User: The target is bacterial peptidyl-tRNA hydrolase.

Target sequence: MDVETHDSTPGVKQVIIVNNALKLPKGKLAAQVAHAAVAAFLEADEPVQRDWLADGMPKIVLKADDEEKLLALEALAQAQAIPAYLVADAGKTVLAEGTITCLGLGPAVEDALDALTGDLKLL

Starting minibinder: QTRLERSVDRILDYFRRKNPARYEEYLARGDADAAVAELGKSPALRDVYLENRDLFARLFRAR

Backbone model:
């Protein structure tokens, strides 16, 4: 008889990464993070969606130095079939349209996300 | 087009946004391998470029 049934289930989480170079005002930053969370969630498979919702939607918010890091992470995530969604802010008047403001990753297995994002600091 | 191919296209669009003169020089020259090797100079993009070199070159050539 074993006792490991529920303790062996891998945890799932979401990771949102903000382009810290943009210095967005708090309200806009919060809206972009919310956008990334919803859009990345919609890319996940239904069983992963259910597990994440049942776990209370655990998520962390990290920062990256520029949009290059976000583009790289999104490509690496897609190569591993990890849900990913890049958010752009078309309202920036000084920058070209399509400048990336944040990236949503997951929900996905925690270890896979940690491997991608473990070098990044909390926002 | 696959999700990864769209990601690579976004990276190539970024190259065009950030370095349009150099991007256009490479297009005119027809040297896709040299163009996409510029991405390997970015610490952030180096690994994704190295893992997908042929895809980057193919998608650049298609432009």
């Amino acid at each position: 008889m074993d006792v490991e049934t529920h303790d062996s289930t891998p945890g799932v989480k979401q990771v949102i990464i903000v382009n810290n170079a943009l210095k967005l005002p708090k309200g806009k930053l919060a809206a972009q993070v919310a956008h990334a969370a919803v859009a990345a969630f919609l890319e996940a498979d239904e069983p992963v969606q259910r597990d994440w919702l049942a776990d209370g939607m655990p998520k962390i918010v990290l920062k990256a130095d520029d949009e290059e890091k976000l583009l790289a992470l999104e490509a690496l995530a897609q190569a591993q079939a990890i849900p990913a969604y890049l958010v752009a802010d078309a309202g920036k008047t000084v920058l070209a349209e399509g400048t990336i403001t944040c990236l949503g990753l997951g929900p996905a297995v925690e270890d896979a996300l940690d491997a991608l994002t473990g070098d990044l600091k909390l926002l | 087009q696959t999700r990864l191919e769209r990601s690579v296209d976004r990276i190539l669009d970024y190259f065009r946004r950030k370095n349009p003169a150099r991007y256009e020089e490479y297009l005119a020259r027809g040297d896709a391998d040299a163009a996409v090797a510029e991405l390997g100079k970015s610490p952030a993009l180096r690994d994704v470029y190295l893992e997908n070199r042929d895809l980057f070159a193919r998608l650049f050539r298609a432009r």

All structures and effects on binding are model predictions, with nothing measured. What does A44W in the binder's helix 4 do?

Reply: A44W is expected to hurt. Alanine rests against target E68, while tryptophan also reaches K69 and hydrogen-bonds to D66. These added contacts don't explain the decline.

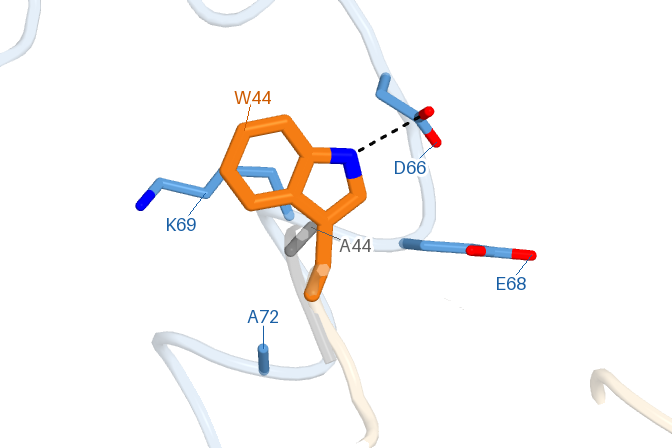
A44W beside target D66, E68, K69 and A72, with the old side chain gray, the new one orange and target residues blue. In every panel, a dashed line is a polar contact in that particular model; a bond that most other predictions lack is treated as absent in the text.

User: What about R17K in helix 1, S42H in a loop, and A44Y?

Reply: The modelled interaction gets much weaker. K17 keeps the salt bridge to target E67, H42 keeps the hydrogen bond to E68, and Y44 spreads onto D66 and K69. Bulk at 44 may again be unwelcome, though its effect isn't isolated here.

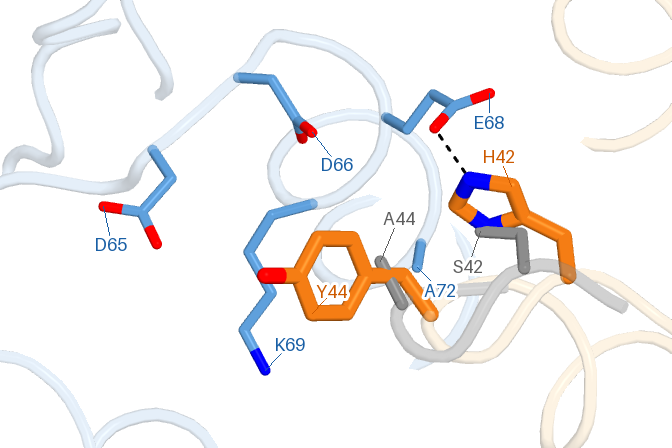
A44Y and S42H near target D66, E68 and K69.

User: And L45Q with V48K in helix 4?

Reply: This pair is expected to hurt badly. The original side chains cover target E68, A72, A75 and L76, whereas the mutant cannot be placed reliably. Polar replacements probably suit this largely nonpolar patch poorly.

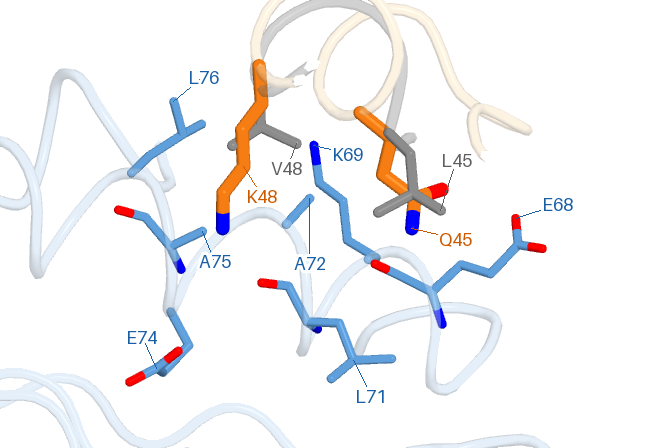
L45Q and V48K overlaid on the earlier pose, by target E68, A72, A75 and L76.

User: How does S7A in helix 1 fare?

Reply: It is expected to help, and becomes the best design so far. Alanine gives up serine's hydrogen bond to target E74 but stays against A75 and adds Q78. A small nonpolar group seems to fit here, and alanine also favors helices.

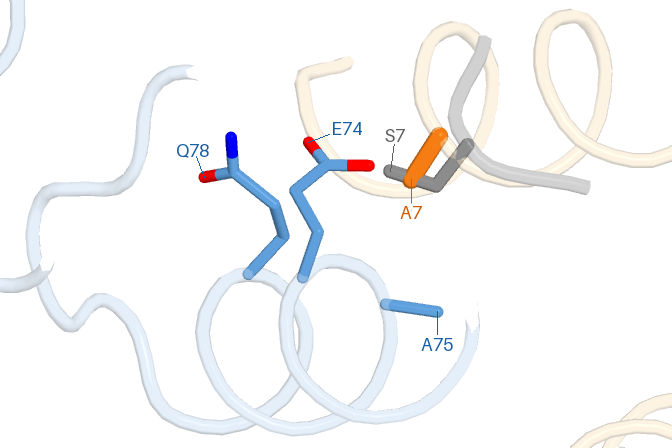
S7A with target E74, A75 and Q78.

User: What if L45F and E51Q are added in helix 4?

Reply: The modelled interaction gets stronger, so both carry forward. Like leucine, F45 lies against target E68, L71 and A72, perhaps filling the space better. Q51 grazes target L76 and removes a negative charge near an acidic surface. Either mutation could be responsible.

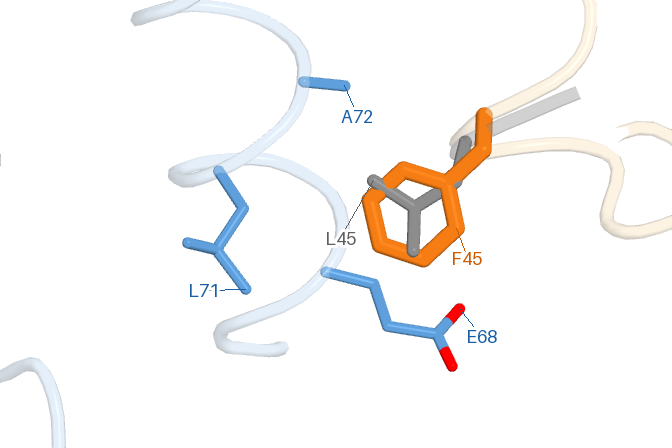
L45F against target E68, L71 and A72.

User: What of R3P in helix 1 with A21E in helix 2?

Reply: Little change is predicted, and neither is kept. Proline loses the salt bridge to target E43 but still meets Q78, suggesting that bridge is dispensable. Position 21 has no lasting target contact either way.

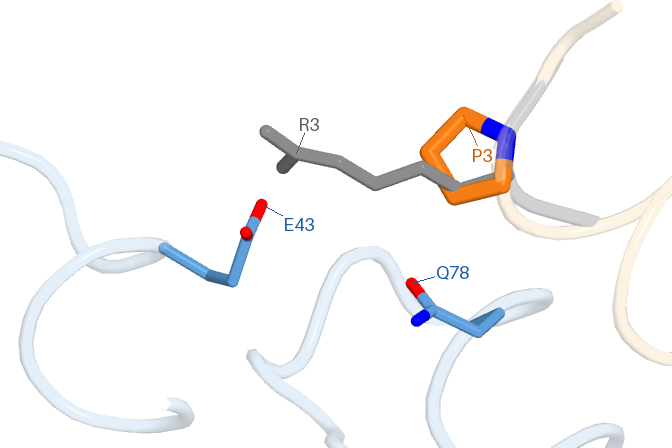
R3P near target E43 and Q78.

User: And F45E with V48I?

Reply: The modelled interaction becomes far weaker. Glutamate replaces the ring's packing with a negative charge near target E68, which probably repels it. I48 loses target A72, and binder Y14 loses its hydrogen bond to E68.

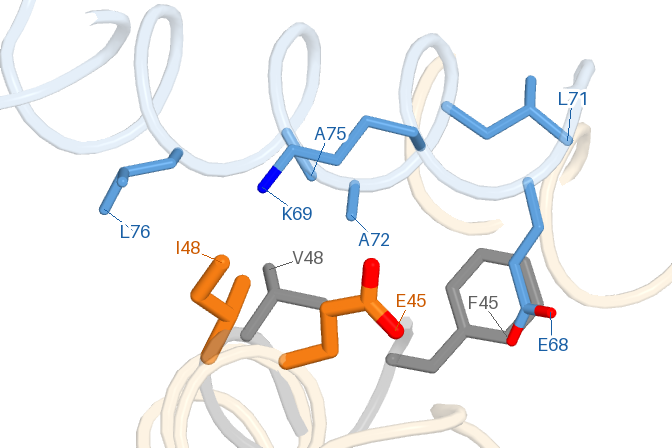
F45E and V48I among target E68, L71, A72, A75 and L76.

User: What happens with S42I plus N52Q and F56M in helix 4?

Reply: Together they are expected to help, making this mutant the best design so far. I42 trades the hydrogen bond to target E68 for a glancing contact, Q52 brushes target A79, and position 56 still has no steady partner. Binder D47 now settles against target L76, but no single mutation clearly explains the gain.

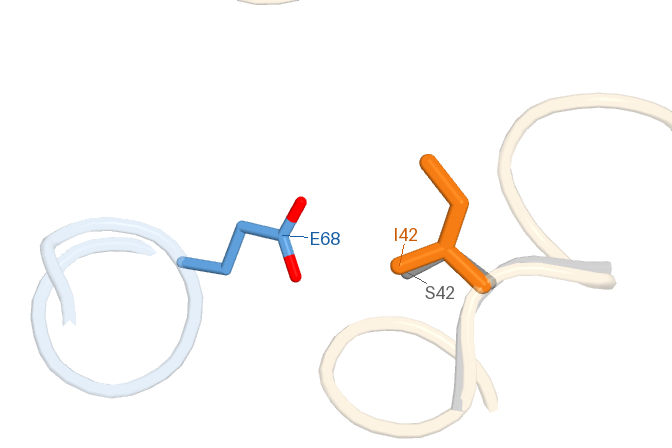
S42I beside target E68.

User: How about R10Y and Y14E in helix 1, with I42L?

Reply: They are expected to hurt severely, and no reliable pose emerges. The mutations remove R10's salt bridge to target E74 and Y14's ring from target E67, E68 and L71. Putting glutamate beside those acidic residues plausibly adds repulsion.

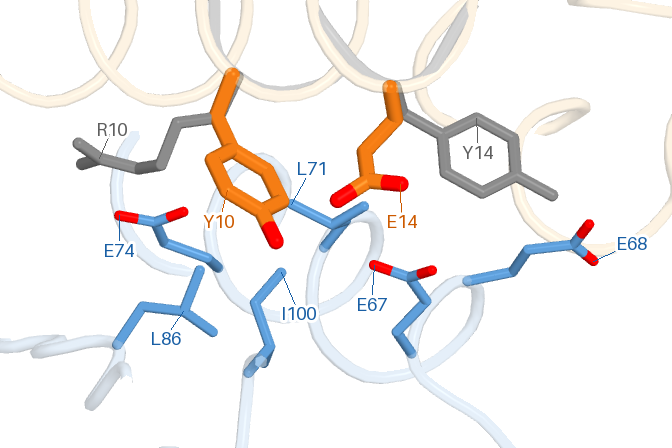
R10Y and Y14E overlaid on the earlier pose, by target E67, E68, L71 and E74.

User: What do L4M, Y14M and F45N do?

Reply: They make the modelled interaction much weaker. M4, in helix 1, adds contact with target A75. M14 keeps tyrosine's neighbors without its hydrogen bond, while N45 hydrogen-bonds to target E68 but leaves L71 and A72. Losing the aromatic rings may be the main cost.

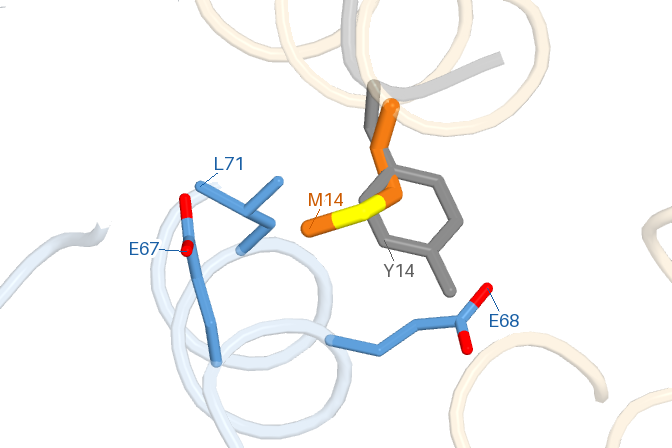
Y14M with target E67, E68 and L71.

User: And K18R in helix 1 with Q51H?

Reply: Predicted binding stays about level, so neither is adopted. K18's salt bridge to target E67 disappears, as do Q51's light contacts with target L76 and A79. Both seem peripheral.

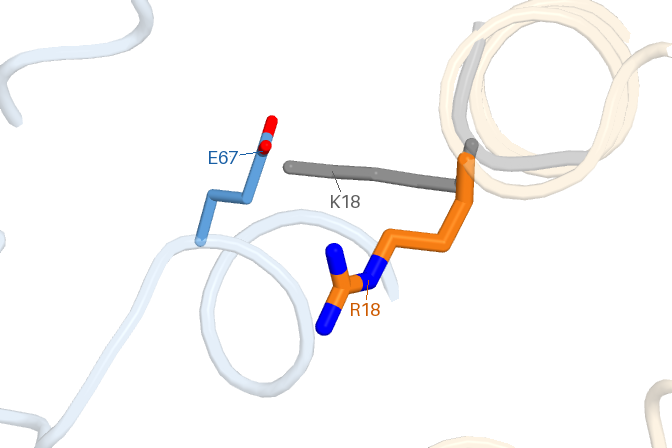
K18R near target E67.

User: What about R3K with Q51E?

Reply: The modelled interaction hardly shifts, and the best design so far stands. Lysine preserves the salt bridge to target E43, and E51 still skims target L76. Tolerating glutamate here hints that L45F drove the earlier paired gain.

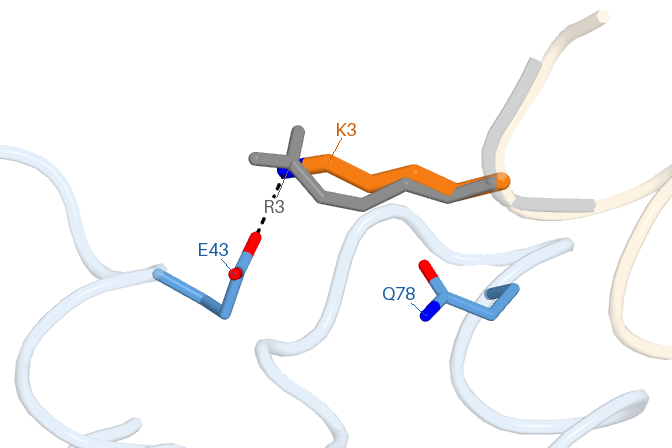
R3K beside target E43 and Q78.

User: How do I11V, R17Y and D47E fare?

Reply: They are expected to make little difference and aren't retained. V11, in helix 1, still meets target L71, and E47 still meets target L76. Binder positions 17 and 18 lose their salt bridges to target E67, which therefore appear optional.

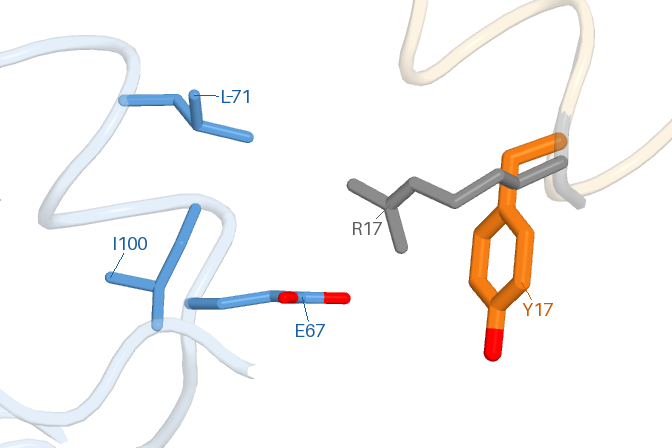
R17Y near target E67, L71 and I100.

User: And V48I alone?

Reply: Essentially no change is predicted, so valine stays. Isoleucine loses target A72 but holds A75 and L76. This points to F45E as the damaging mutation when the two are combined.

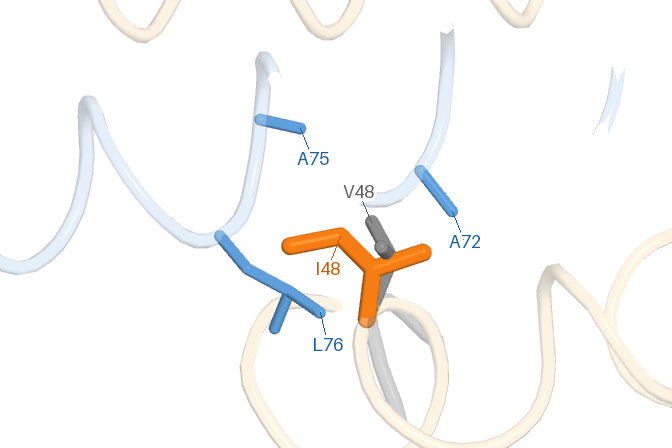
V48I against target A72, A75 and L76.

User: What comes of I11M, D47Y and Q51Y?

Reply: The modelled interaction gets weaker. Packing on target L71 and L76 fades to light contact at M11 and Y47, respectively, and Y51 finds no steady partner. A looser fit over these leucines may be the reason.

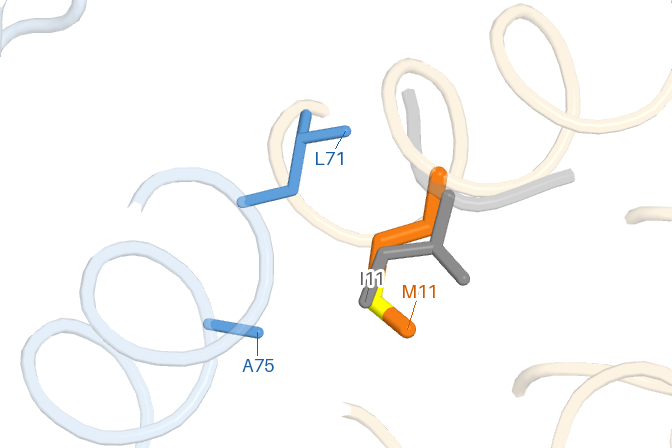
I11M beside target L71 and A75.

User: What about L4M with R10Y and Y14E?

Reply: This combination is expected to hurt greatly. The binder adopts a different pose: M4 leaves target Q78 and A79 for A75, Y10 lies on target E68, K69 and A72, and E14 only grazes K69. Both mutants carrying R10Y and Y14E lose the original pose, suggesting that R10, Y14 or both anchor it.

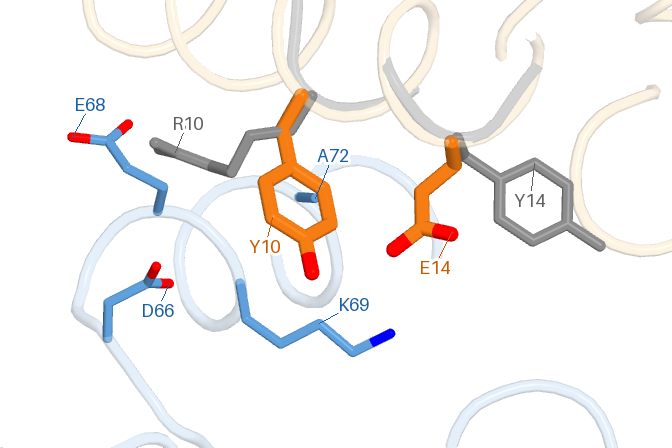
R10Y and Y14E by target D66, E68, K69 and A72, with the old binder overlaid on the new pose.

User: And D9N in helix 1, with I42S and D47E?

Reply: The modelled interaction is about the same, so none is kept. Position 9 remains without a steady contact, E47 stays on target L76, and S42 restores the hydrogen bond to target E68. Isoleucine at 42 thus seems unnecessary.

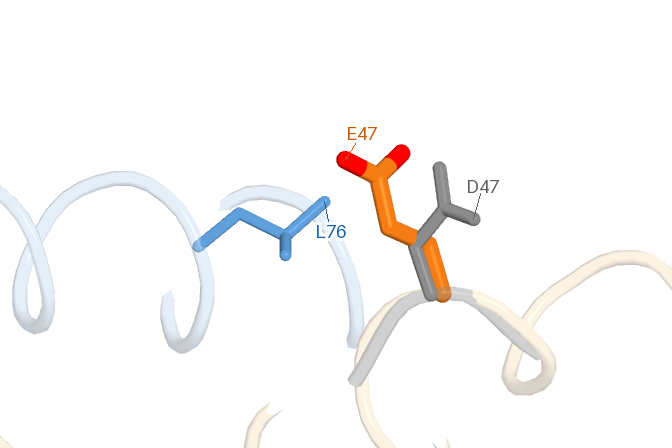
D47E beside target L76.

User: Which design is best overall?

Reply: The one carrying S7A, S42I, L45F, E51Q, N52Q and F56M, whose modelled interaction is far stronger than the starting design's, with a confidently predicted interface.

Final sequence: QTRLERAVDRILDYFRRKNPARYEEYLARGDADAAVAELGKIPAFRDVYLQQRDLMARLFRAR

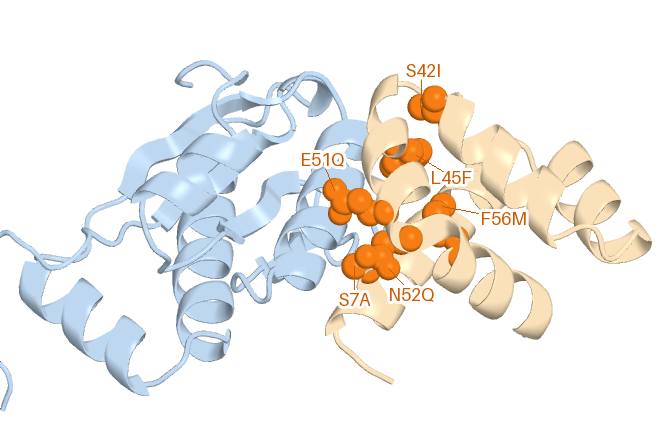
The final complex, with the target pale blue, the binder pale orange and side chains that differ from the start as orange spheres.

User: What does this target want from a binder?

Reply: The predictions favor nonpolar side chains from helices 1 and 4 covering target L71, A72, A75 and L76: alanine at 7, phenylalanine at 45, and valine or isoleucine at 11 and 48. Only S7A shows its benefit in isolation. Around that patch, they favor binder R10 pairing with target E74, and binder Y14 lying across E67, E68 and L71 while hydrogen-bonding to E68. The salt bridges from binder positions 3, 17 and 18 look more negotiable.

They also favor keeping position 44 small, and avoiding acidic residues at 14 and 45, near the target's glutamates, or polar replacements at 45 and 48. Most of these warnings come from combined mutations, so each position's share remains uncertain.